Side-chain swaps in a minibinder against a TusA family sulfurtransferase

The target is a sulfurtransferase TusA family protein from Tistrella.

Target sequence: MKPSADRFLDVTHDVCPMTFVKTKLMIGKMSGGQIGEVRLKAGEPLENVPRSVVELGHQIVDLSAETDTPDVWRLTFRIAGG

Starting binder sequence: QNKKKKNKKEDENAKKFREFRKQFKKFVKEYIKEVAPDKADEAEKKIEEVFKEMPGEDIWAVAEKAVDIIEEILQ

All structures and binding outcomes here are computer predictions, not measurements.

With the starting design as the baseline, what do the binder swaps E64W and E71K in helix 3 do?

Prediction: The modelled interface deteriorates. W64 keeps the contact with target F20 and reaches target K24 and L56, but K71 gives up a salt bridge to target K24 and only grazes target L25. Losing that charge pair may outweigh the added packing, though the two swaps are not separated.

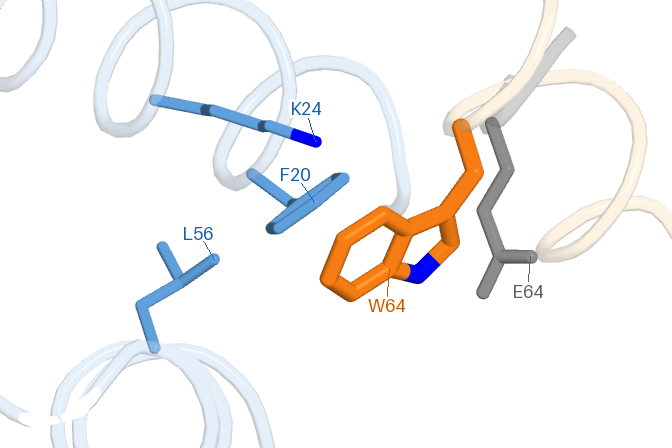
E64W beside target F20, K24 and L56, with the old side chain gray, the new one orange and target residues blue. Only one of the repeated predictions is pictured each time, with dashes for its possible hydrogen bonds; the discussion ignores those that don't recur across predictions.

What follows from P55S, in a loop of the binder?

Prediction: The modelled interaction gets stronger, and this candidate becomes the baseline. Neither proline nor serine holds a lasting contact with the target. Elsewhere, binder F20 gains target V21 and binder A63 gains target F20, while binder E19 leaves target V15. A more flexible loop may let the helices settle differently.

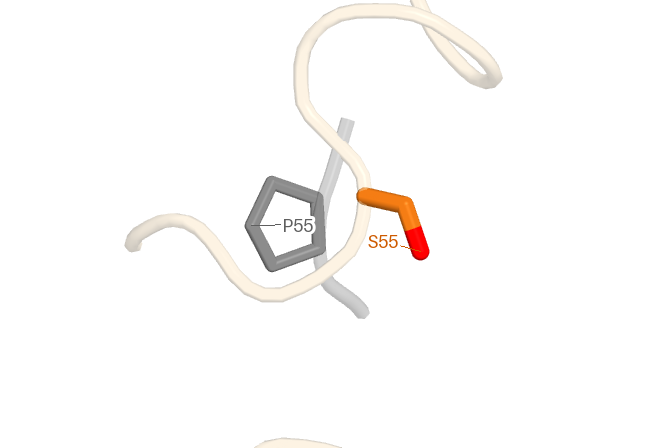
P55S, with no target residue near enough to draw.

How does G56K, at the next position in that loop, fare?

Prediction: The modelled interface is essentially unchanged, so the baseline keeps glycine. Neither residue engages the target steadily, which may be why a long, charged side chain makes so little difference.

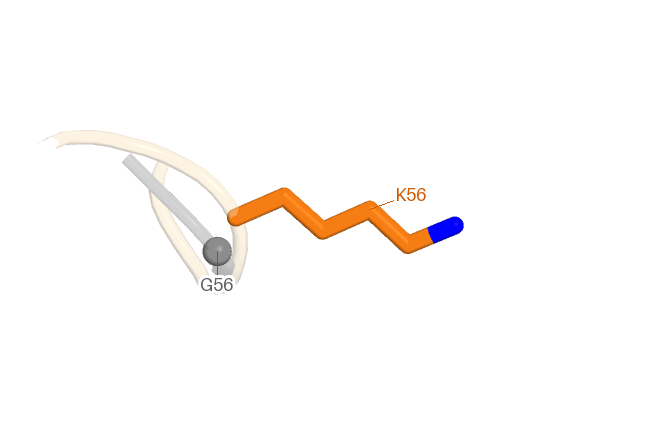
G56K, too far from the target for any of its residues to appear.

What happens with I70K in the binder's helix 3?

Prediction: The modelled interface deteriorates sharply. I70 only brushes target L25, whereas K70 rests against it, and binder E19 regains target V15. However, binder Y31 loses target L25, and the salt bridge from binder E71 to target K24 disappears. A positive charge probably sits poorly by this hydrophobic patch, and isoleucine may also support the binder's own core.

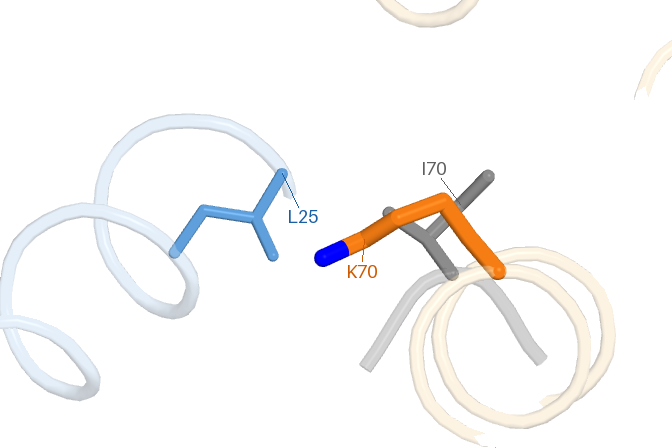
I70K next to target L25.

Does E64Y, an aromatic swap in helix 3, make a difference?

Prediction: The modelled interaction stays about as strong, and the baseline stands. Tyrosine lies against target F20 just as glutamate does, while binder A63 loses its contact with that residue. An extra ring here seems to offer no net benefit.

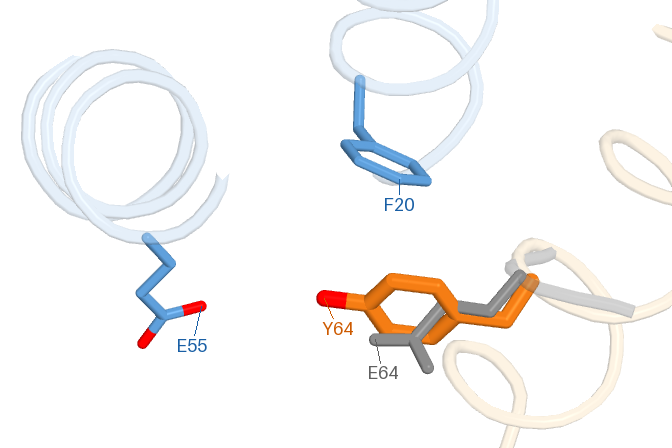
E64Y with target F20 and E55.

What comes of pairing A63M with D68N in helix 3?

Prediction: The modelled interaction gets much weaker. M63 retains alanine's contacts with target P17 and F20 and adds target V21, but binder E64 comes away from target F20. Binder position 68 only skims target K24 before and after. Methionine may be too bulky for a close approach between the helices, although the lost negative charge could also matter.

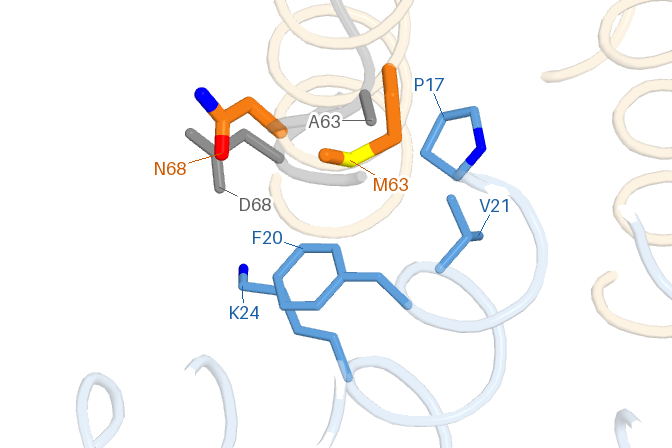
A63M and D68N facing target P17, F20, V21 and K24.

What if E64K reverses a charge on the binder's helix 3?

Prediction: The modelled interface improves, and K64 joins S55 in the baseline. Both side chains lean on target F20, so the contacts alone do not explain the gain. Lysine may suit the nearby acidic target E55, which would fit the finding that simply removing the negative charge with tyrosine changes little.

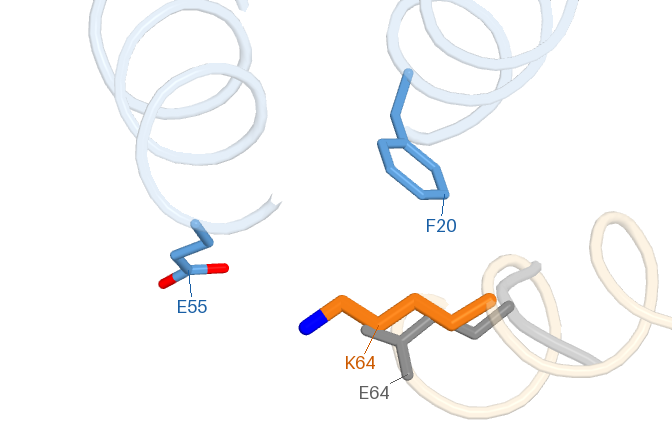
E64K with target F20 and E55.

How do F20Y and F27L, both in the binder's helix 1, play out?

Prediction: This candidate has a weaker modelled interaction. Binder F20 covers target P17, M18 and V21, but Y20 finds no stable contact. Binder F27 spans target M18, V21, K22 and L25, whereas L27 scarcely reaches M18. Binder I70 does settle against target L25, yet that apparently cannot replace two rings lying on a largely nonpolar surface.

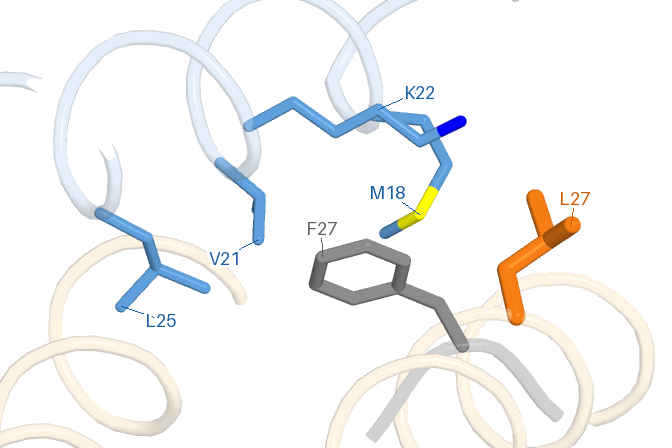
F27L opposite target M18, V21, K22 and L25.

What is the effect of W60M in helix 3?

Prediction: The modelled interface deteriorates. The binder's tryptophan touches target C16, P17, F20 and N48, while methionine keeps only P17 and F20. Hydrophobic character alone seems insufficient here, as the broad indole ring covers surface that a slender chain cannot.

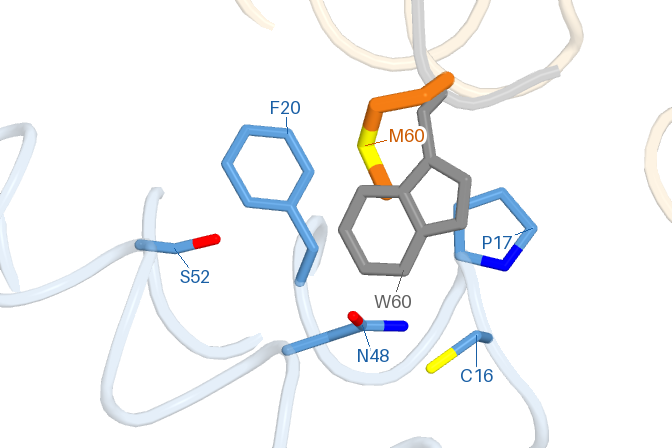
W60M among target C16, P17, F20, N48 and S52.

Suppose the binder takes A40I and E49R in helix 2, plus E57M in a loop. What then?

Prediction: The modelled interaction gets stronger, and all three swaps enter the baseline. None of these positions has a persistent target contact before or after, so the contacts give no explanation. An effect on the binder's fold or overall charge is possible, but no single swap can be credited.

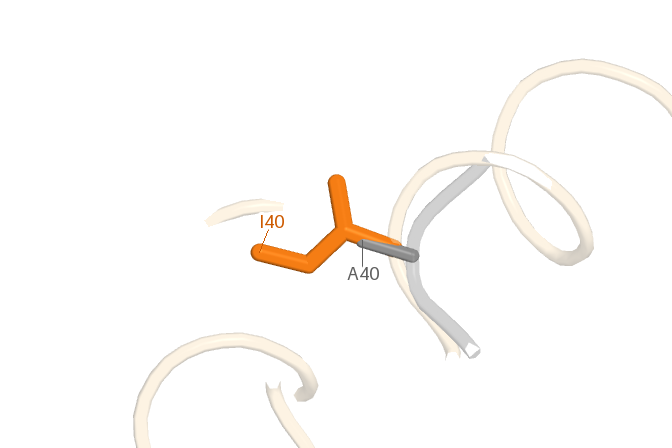
A40I, with no target residue within drawing range.

Where do Q23W and Y31K in helix 1 lead?

Prediction: Together they weaken the modelled interaction. W23 extends glutamine's contact with target M18 to V21 and K22, but binder F24 and F27 both lose target M18, and F27 also loses target V21. K31 trades tyrosine's packing against target L25 and K29 for a positive charge close to that same lysine. Crowding and repulsion are both plausible causes.

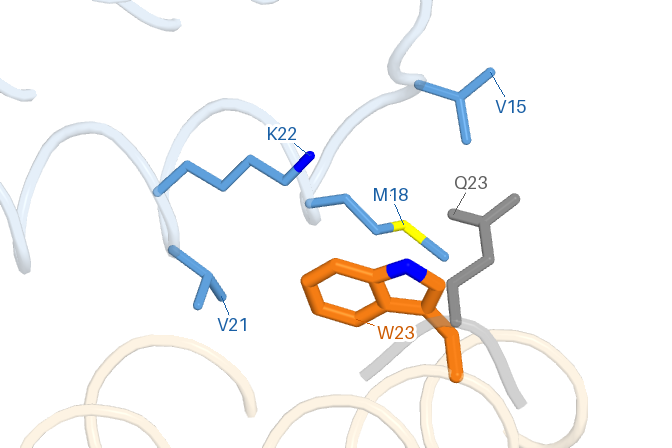
Q23W beside target V15, M18, V21 and K22.

What about Y31D in helix 1 combined with V67L in helix 3?

Prediction: The modelled interface deteriorates greatly. D31 forms a salt bridge with target K29 in place of tyrosine's packing against target L25 and K29. L67 adds target F20 to valine's contacts with target V21, K24 and L25. Meanwhile binder F27 loses target V21, binder K64 loses target F20, and binder D68 loses the salt bridge it makes to target K24 in the baseline. The new contacts seem to come at the expense of the surrounding fit.

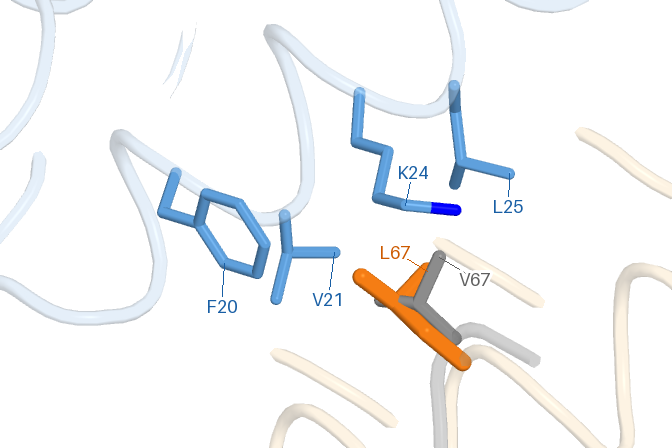
V67L against target F20, V21, K24 and L25.

How does the binder respond to F20Y and F24K in helix 1, with I70R in helix 3?

Prediction: The modelled interaction becomes far weaker. In the baseline, binder F20 and F24 share target M18 and V21, the former also meets target P17, and binder I70 lightly touches target L25. The candidate cannot be placed reliably on the target, so its contacts are unknown. Adding polar or charged groups at three hydrophobic positions probably disrupts the binding face or the fold.

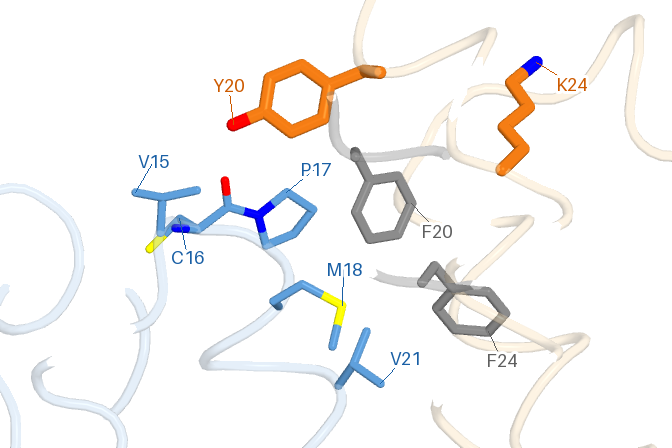
F20Y and F24K, with the candidate overlaid on the baseline's pose, near target V15, C16, P17, M18 and V21.

What results from F27W in helix 1 alongside I59M and A63S in helix 3?

Prediction: There is a large deterioration in the modelled interface. W27 still meets target M18, V21, K22 and L25, and M59 still meets target P17. S63 keeps target P17 but drops target F20. That modest loss hardly explains the outcome; altered shapes, or a hydroxyl in a nonpolar spot, may contribute.

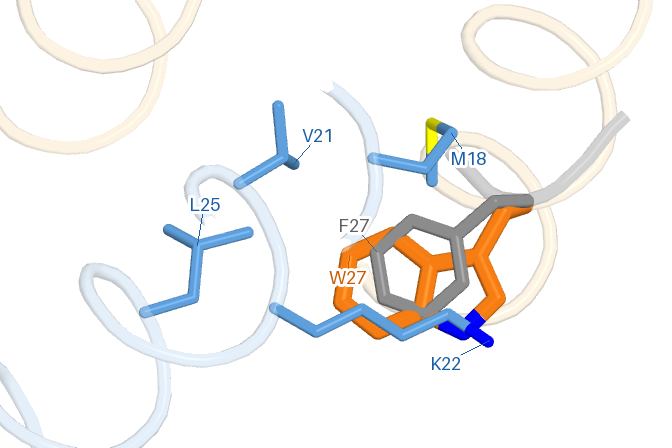
F27W over target M18, V21, K22 and L25.

What does F24W alone do in the binder's helix 1?

Prediction: It makes the modelled interaction much weaker. Both rings contact target M18 and V21, so the cause is not a lost partner. The space between the binder's helices and the target may fit phenylalanine too snugly to accept tryptophan.

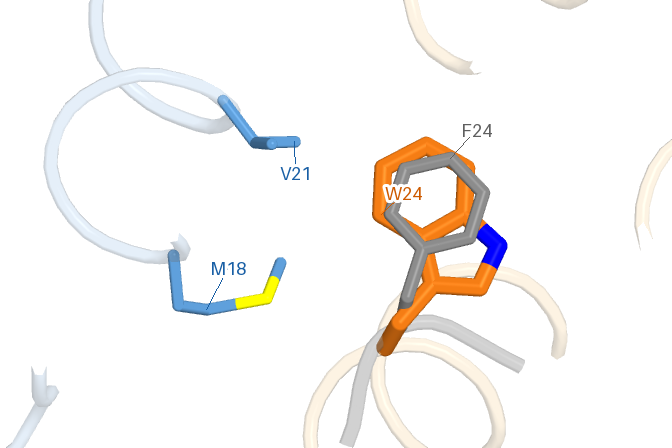
F24W next to target M18 and V21.

How does a candidate with F24V in helix 1 and D68R and E71M in helix 3 compare?

Prediction: Its modelled interface deteriorates. V24 keeps target M18 but misses target V21. Both salt bridges to target K24 vanish, as R68 makes no lasting contact and M71 turns to target L25. Binder F27 also loses target V21, and binder Y31 and V67 lose target L25. Binder E19 gains packing against target V15, binder Q23 hydrogen-bonds to that residue's backbone, and binder Y31 hydrogen-bonds to target K29, but these apparently do not compensate.

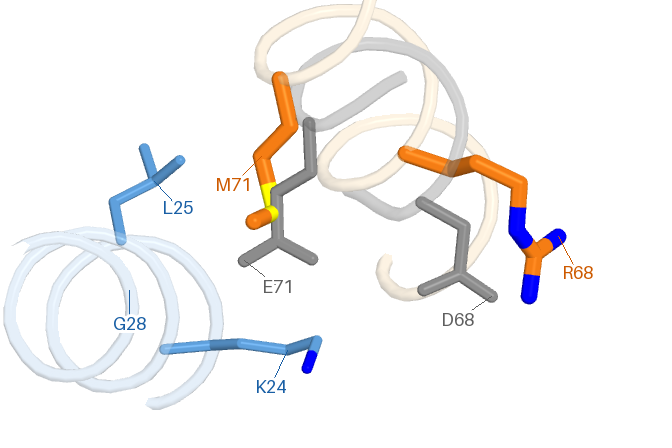
E71M and D68R near target K24, L25 and G28.

What happens when I59F puts a ring into the binder's helix 3?

Prediction: The modelled interaction weakens steeply. Phenylalanine sits against target P17 as isoleucine does, but binder F20 loses target V21 and binder Q23 loses target M18. The larger side chain may act as a wedge, shifting helix 1 away from its partners.

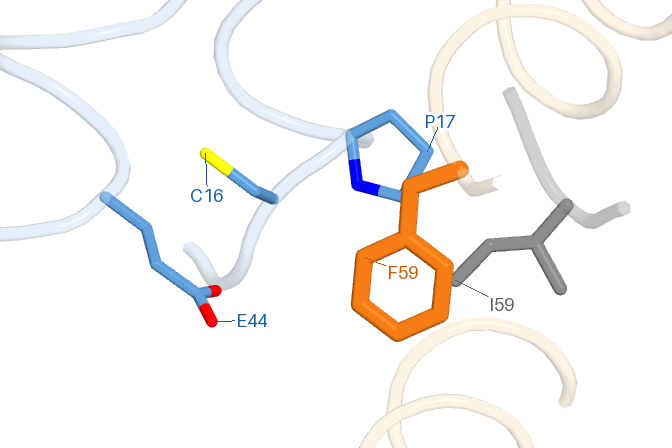
I59F beside target C16, P17 and E44.

What do K16R and Q23N in the binder's helix 1 bring?

Prediction: The modelled interface improves, and both swaps are kept. Binder K16 has no steady partner, whereas R16 hydrogen-bonds to the backbone of target C16 and forms a salt bridge with target E44. N23 preserves glutamine's contact with target M18. Binder W60 now touches and hydrogen-bonds to target E44, and binder K64 forms a salt bridge with target E55. Arginine's ability to engage several acceptors is a plausible cause, though neither swap is tested alone.

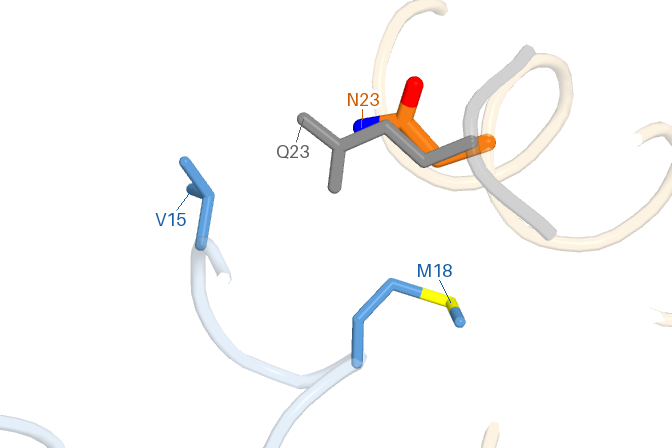
Q23N with target V15 and M18.

The best design overall carries K16R, Q23N, A40I, E49R, P55S, E57M and E64K. Its modelled interaction is far stronger than the starting design's, and its interface is predicted with confidence.

Final binder sequence: QNKKKKNKKEDENAKRFREFRKNFKKFVKEYIKEVAPDKIDEAEKKIERVFKEMSGMDIWAVAKKAVDIIEEILQ

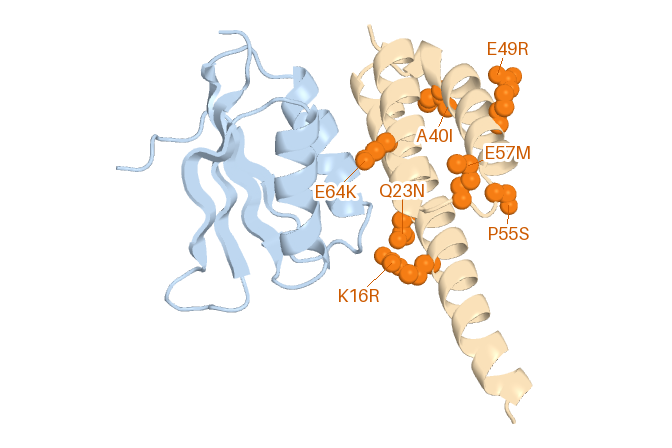
The final complex, with the target pale blue, the binder pale orange and side chains that differ from the start as orange spheres.

The predictions favor a closely fitted hydrophobic face over target P17, M18, F20, V21 and L25. On the binder, that means aromatic F20, F24, F27 and Y31 in helix 1, with branched I59 and V67, broad W60 and small A63 in helix 3, backed by nonpolar I70. Single swaps support the choices at 24, 59, 60 and 70, while the others rest on combined swaps.

Around that face, they favor complementary charges: binder R16 for target E44, binder K64 for target E55, and binder D68 and E71 for target K24. Positions away from the target, such as binder S55, can help too. What they disfavor is extra bulk at binder positions 24 and 59, a slimmer side chain at 60, a positive charge at 70, and combinations that strip away aromatic rings or the acids facing target K24.